Interviewer: How does an antibody grip a site where exposed hydrophobic side chains lie beside acidic ones? It must cover the first kind without stranding the charges of the second. The target is a bacterial clan AA aspartic protease.

Target sequence: MGLVYADIELINAEDVALARRYVIGEDEIKKINVSMLVDTGAYNLCINESIQEQLQLPFIEKRKAQLANGHIEEYDVVGPVKVKFKNRNTVCNALVLDGSNEPLLGAIPLEDMDVLVHPLRQELIVNPEHPYFAQMKLK

Starting antibody Fv: VH: QVQLVQSGAEVKKPGASVKVSCKAFGYIFIIYYTHWVRQAPGQGLEWVGWIKNRLGITNYAQKFQGRVTMTRDTSISTAYMELSRLRSDDTAVYYCARGNFLYVYLDIWGQGTMVTVSS VL: DIQMTQSPSSVSASVGDRVTIACRASESKNAFFNWYQQRPGKAPQLLIYAAVFLFSGVPSRFSGSGSGTDFTLTINSLQPEDFATYYCQQYKNDRVTFGGGTKLEIK

This is the structural model for those sequences.
């Protein structure tokens, strides 16, 4: 089974709010394009220290998280971060992994963006049943 | 170990309701869907619907719309299916199954719950 | 509604035989296809996802092929544990549809 990577834009959502209020210029909004591993075995959006150095996301808390191997480790939680993929976006927090770890696009942001893996190309696509907007039934 | 464990067999009269439970073990419940699939004796598989475990959003097969309710309790990693106004042709084994929402397949199945509706 | 036509409804075969099972969908655009095995008295198990990919732990004698509306499951060199019922499944329009099943019996 092959790994699926997606080209994701990560944007400091605090900077977006500051720019909207004219506290900073739009050219000062910190953002980065990264290739992220699509990983439904992970719960959260996960970034590494290098990405965090570039985004300068506000620190929120330390949190214990259970790894795939069952070990519990403590990570910084930072955010809010705006996550963009094609015409989809969502806002969430991120765990900061040790600098050697690749960034992960976990189940929560994936579900909120209403995306699927294309069966033959093995790549992340927007849900073709909802090509223009993410959709959820509220009731 | 990863598994789904369902509640025991039920015998009901026509017009009654039945509620089947499906408890998840060994995986993070809220990052999957739970599907319900039934199989009448000697017959094939029939999809009843799914629930998004995190969000509680449901989607039911048209045949069951108005008679089925799917819920979950995330605190105990358990999904439920309730079928009302039972008829004799609702007699079947009811399975729950774990859904992968990205690839849209059902990779872990419960052992099944026999529901018998006798007139 | 999507219709899944699965053929044959049953087949008799011997250990060592090659068997091919077919499934036809009424619609294919934006659809996903999977195959399941159900042994007698057991819950179904996933064999093939996305029409062609073997699920983890599935023996290589199983293979899937097809595109559009026409899909096949092939079992090379049947083993005693392969005598079961096989179902195709489509996901489309946020809904799941199963084929009618193919019962594989020992000759």

Designer: Every structure and binding outcome here is computed, not measured. HC and LC mark heavy and light chain residues, numbered sequentially along each chain; unprefixed residues are the target's. Initially, HC L102 makes a backbone hydrogen bond with strand residue V117, and HC R54 forms salt bridges with helical E111 and D112.

Interviewer: What comes of HC F101M in CDR-H3 with LC F32Y in CDR-L1?

Designer: Predicted affinity is higher, making this the current lead. The methionine keeps E111 and trades A107 and L110 for T40. The tyrosine retains L116 and P119 while adding packing and a hydrogen bond to the V117 backbone. Its hydroxyl plausibly helps, though either edit could be responsible.

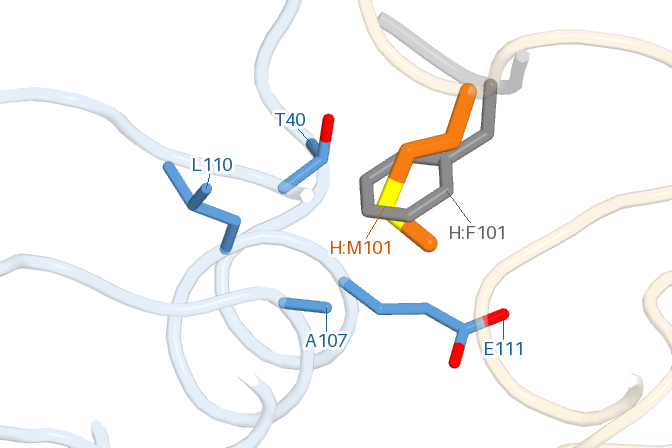
HC F101M beside T40, A107, L110 and E111, with the old side chain gray, the new orange and target residues blue. Only one of the repeated predictions is pictured each time, with dashes for its possible hydrogen bonds; the text goes by what most predictions agree on, which may be fewer bonds.

Interviewer: And adding HC N100H, HC L106M, LC A31G and LC V96L?

Designer: That scores above the current lead, and all four carry forward. HC H100 only grazes T40, LC G31 grazes P119 as alanine does, and the others make no lasting contact. Elsewhere, HC M101 gains A107 and LC D94 a backbone hydrogen bond to E129, so the benefit may be indirect.

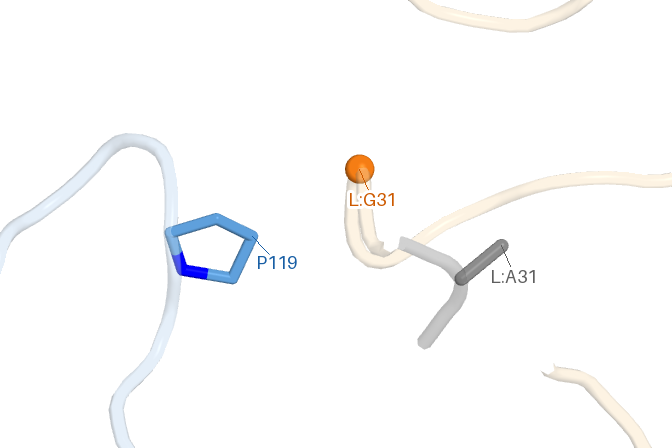
LC A31G near P119, with the old binder laid onto the new pose.

Interviewer: What about HC R54M, HC G56W and HC I57L in CDR-H2, with LC N30F?

Designer: Predicted affinity is far lower. Methionine still touches I108 but cannot form arginine's salt bridges, and HC W56 loses glycine's backbone hydrogen bond to K137. Those losses probably outweigh a new salt bridge from HC K52 to E111.

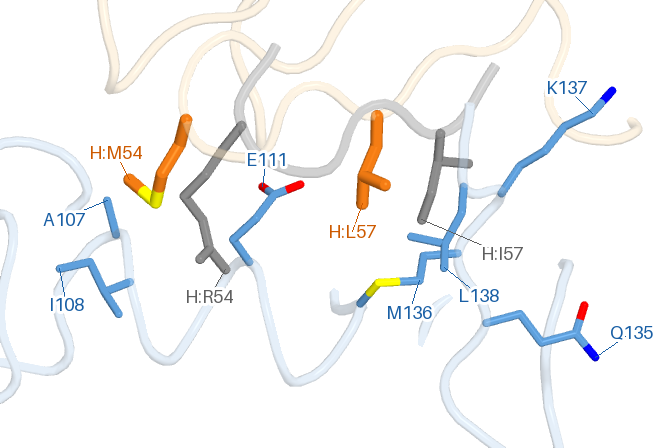
HC R54M and HC I57L with I108, E111, M136 and K137.

Interviewer: How do HC I30W, HC Y33L, LC Y32D and LC Y91L fare?

Designer: They score far below the current lead. No reliable binding arrangement emerges, so the new contacts are unknown. Replacing a ring against L116, V117 and P119 with a short, charged aspartate is one plausible cost.

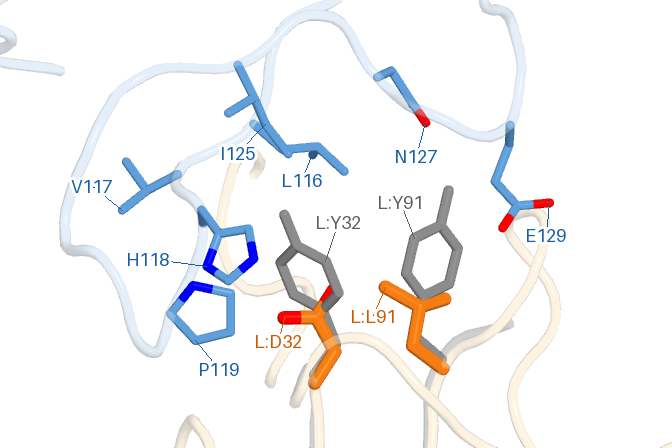
LC Y32D and LC Y91L laid onto the earlier pose, near L116, P119 and E129.

Interviewer: Take HC H100Q, HC L102V and LC Y32F.

Designer: This design scores below the current lead. The shorter valine keeps its backbone bond to V117 but exchanges V115 for L116, while glutamine still just brushes T40. Phenylalanine lacks the hydroxyl that bonds to V117, which may contribute.

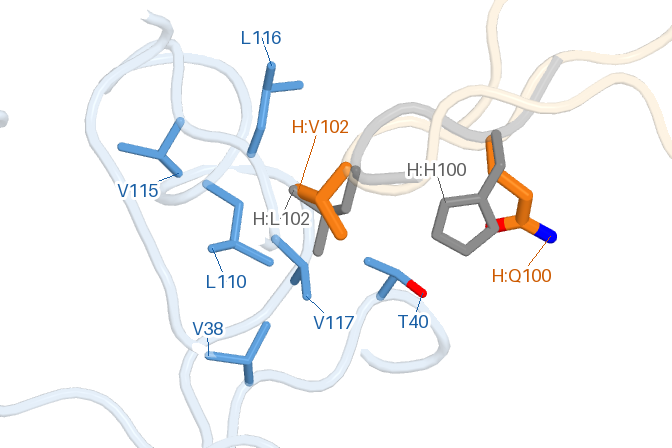
HC L102V and HC H100Q with T40, V115, L116 and V117.

Interviewer: What happens with HC L55W, HC G56D, LC N30L and LC N93H?

Designer: Predicted affinity is much lower. The contacts explain little: HC W55 still meets E111, HC D56 keeps the backbone bond to K137, and LC H93 adds a bond to E129. Hydrogen bonds do disappear from HC K52 to Q135 and from LC D94 to E129.

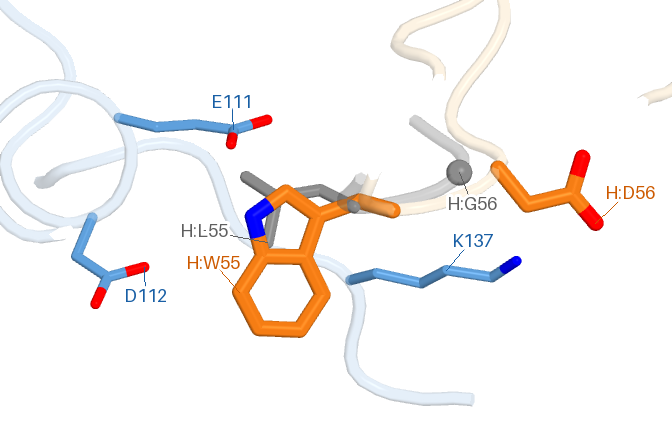
HC L55W and HC G56D beside E111, D112 and K137.

Interviewer: And HC M101F, LC Y32F, LC F53V and LC D94Y?

Designer: Together they score far below the current lead. HC F101 swaps T40 for L110, LC F32 loses V117 and P119, and the small LC V53 no longer reaches Q122. LC Y94 bonds to D114 instead of E129 and H130. The thinner light chain interface may explain the drop.

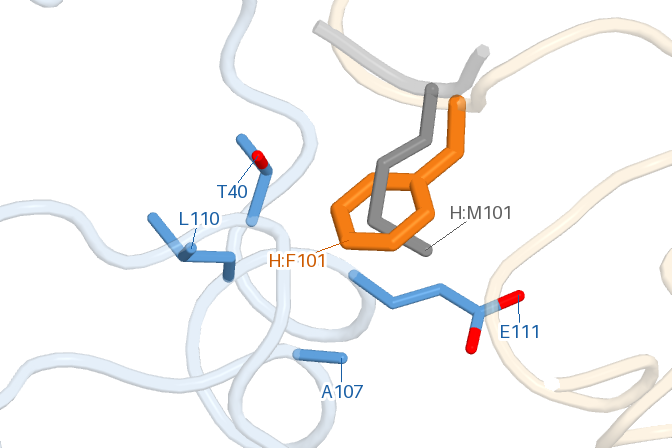
HC M101F among T40, A107, L110 and E111.

Interviewer: Suppose HC M101F comes with HC L55K, LC F33H and LC F55Y?

Designer: Predicted affinity is far lower, although the lysine trades packing against E111 for a salt bridge with D112 and HC F101 adds L110. Neither light chain position holds the target. HC I57 loses Q135, but the contacts leave so large a fall unexplained.

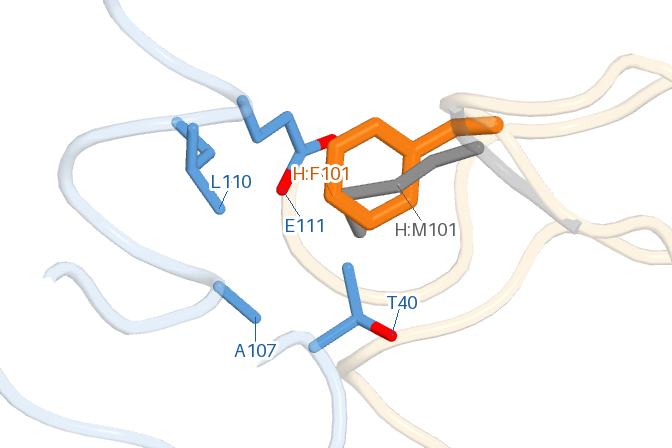
HC M101F with T40, A107, L110 and E111.

Interviewer: What do LC Y32V and LC Y91F do?

Designer: The pair scores below the current lead. Valine only skims P119, giving up tyrosine's broad packing and its bond to V117, and LC F91 shifts from E129 to L116. Valine seems too short to cover this patch.

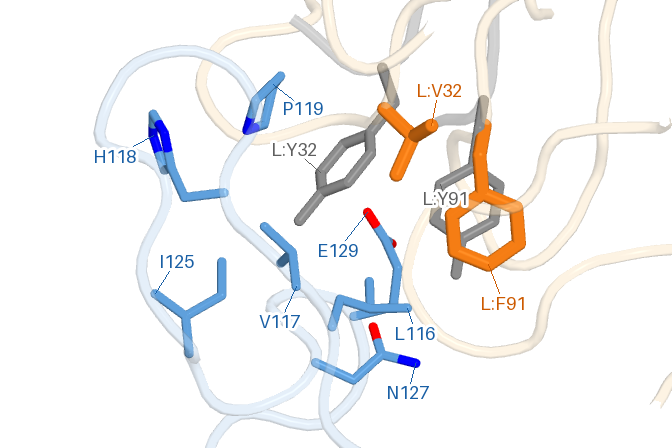
LC Y32V and LC Y91F near L116, V117, P119 and E129.

Interviewer: How about HC I30Y, HC Y33N, HC K52M and HC R54K?

Designer: That scores far below the current lead, with no trustworthy placement on the target. Methionine cannot reproduce the HC K52 hydrogen bond to Q135, and lysine may span two acids less well than arginine's broad guanidinium group. Both explanations are tentative.

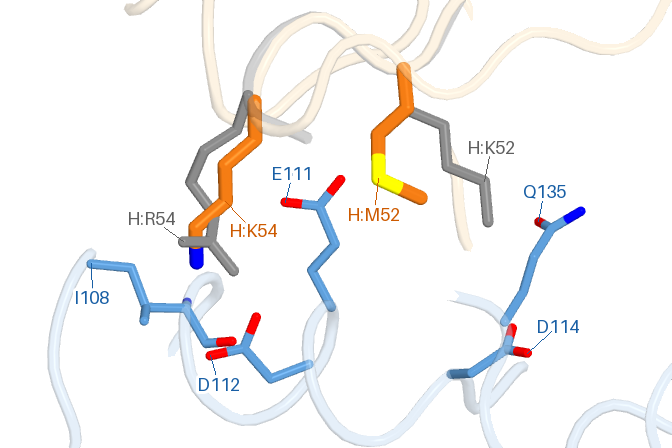
HC R54K and HC K52M laid onto the earlier pose, near E111, D112 and Q135.

Interviewer: What of HC M101F, LC Y32F and LC F53V, leaving LC D94 alone?

Designer: Predicted affinity is lower than the current lead's. HC F101 adds L110, but LC F32 loses the V117 bond and LC V53 moves from Q122 to M1. The fall is smaller than with LC D94Y included, suggesting that tyrosine carries its own cost in this combination.

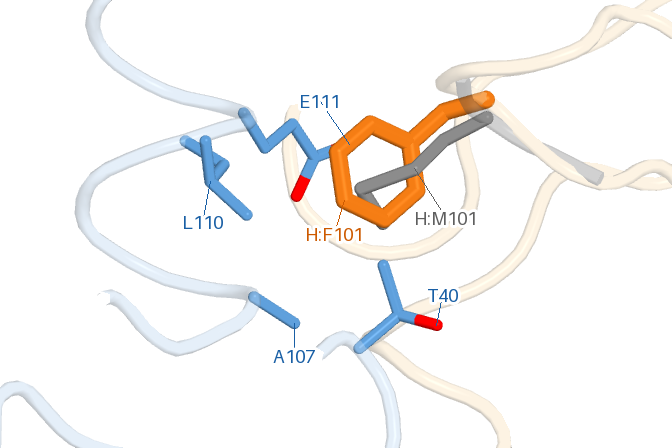
HC M101F shown against T40, A107, L110 and E111.

Interviewer: And HC V104I, LC K29I and LC D94S?

Designer: This design scores above the current lead and replaces it. With an extra carbon, HC I104 rests against L116, which valine hardly reaches. LC S94 gives up H130 for another hydrogen bond to E129, where a neutral hydroxyl plausibly suits better than an acid. LC I29 makes no stable contact. Elsewhere, HC H100 bonds to T40 and HC Y103 to Q122, while LC Y32 retains only P119. No single edit can claim the gain.

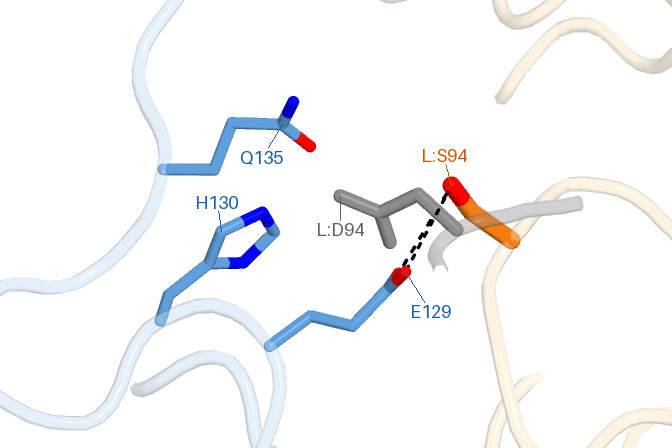
LC D94S beside E129, H130 and Q135.

Interviewer: From there, what about HC M101F, HC Y103K, HC I104V and LC G31A?

Designer: Predicted affinity is far lower. HC K103 keeps V117 but loses the Q122 bond, and HC V104 withdraws from L116. Closer packing of LC A31 against P119 and L120 apparently cannot make up for a looser hold on the strands.

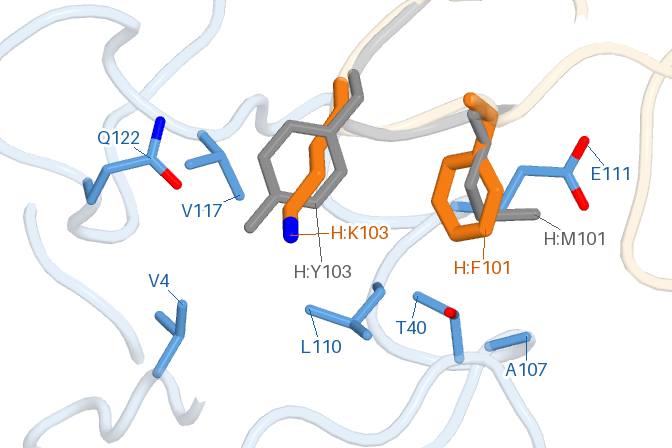
HC M101F and HC Y103K with T40, E111, V117 and Q122.

Interviewer: Consider HC I28F, HC I57V, HC L102V and LC Y32R.

Designer: They score far below the current lead, and the pose is too uncertain to read. Two packing side chains shrink and a charge replaces the ring against P119; any of these could hurt.

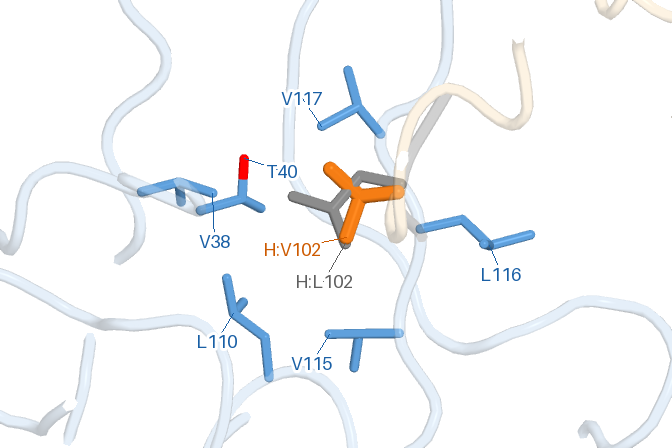
HC L102V near T40, V115, L116 and V117.

Interviewer: How do HC L55K, HC M101F, LC G31A and LC Y32F compare?

Designer: Predicted affinity is much lower. The lysine again pairs with D112, and the other edits keep or add packing. However, HC G56 loses K137, HC I57 loses Q135 and HC Y103 loses Q122, suggesting that local gains disturb the wider fit.

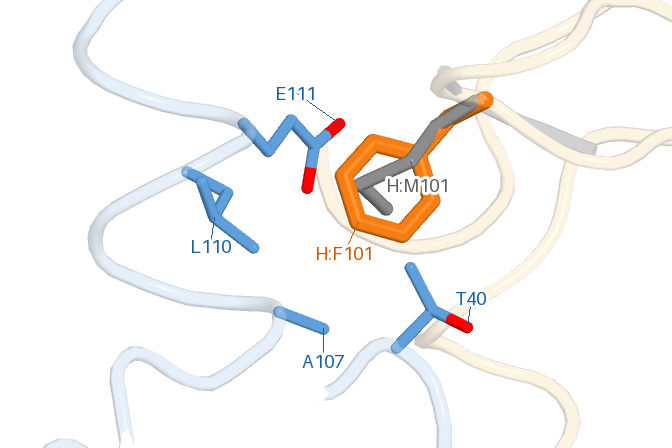
HC M101F alongside T40, A107, L110 and E111.

Interviewer: Which design is best overall?

Designer: The one carrying HC N100H, HC F101M, HC V104I, HC L106M, LC K29I, LC A31G, LC F32Y, LC D94S and LC V96L. It scores far above the start, with a confidently predicted interface.

Final sequence: VH: QVQLVQSGAEVKKPGASVKVSCKAFGYIFIIYYTHWVRQAPGQGLEWVGWIKNRLGITNYAQKFQGRVTMTRDTSISTAYMELSRLRSDDTAVYYCARGHMLYIYMDIWGQGTMVTVSS VL: DIQMTQSPSSVSASVGDRVTIACRASESINGYFNWYQQRPGKAPQLLIYAAVFLFSGVPSRFSGSGSGTDFTLTINSLQPEDFATYYCQQYKNSRLTFGGGTKLEIK

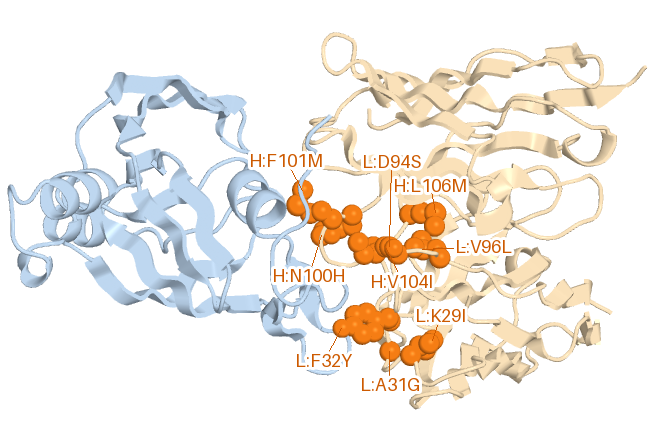
The final complex, with the target pale blue, the binder pale orange and side chains that differ from the start as orange spheres.

Interviewer: So what does this target want from a binder?

Designer: The predictions favor hydrophobic CDR-H3 side chains along V115 to V117: HC L102 with its backbone bond, HC Y103 also reaching Q122, and HC I104 against L116. Around them, they favor flexible HC M101 near T40, positive HC R54 at E111 and D112, HC G56 and HC I57 by K137, aromatic LC Y32 on P119, and small, polar LC S94 at E129.

They disfavor designs that replace that arginine, shorten the strand-packing side chains, restore HC F101, introduce HC K55 or LC Y94, or replace LC Y32. Because the edits come in groups, most of these preferences remain inferences.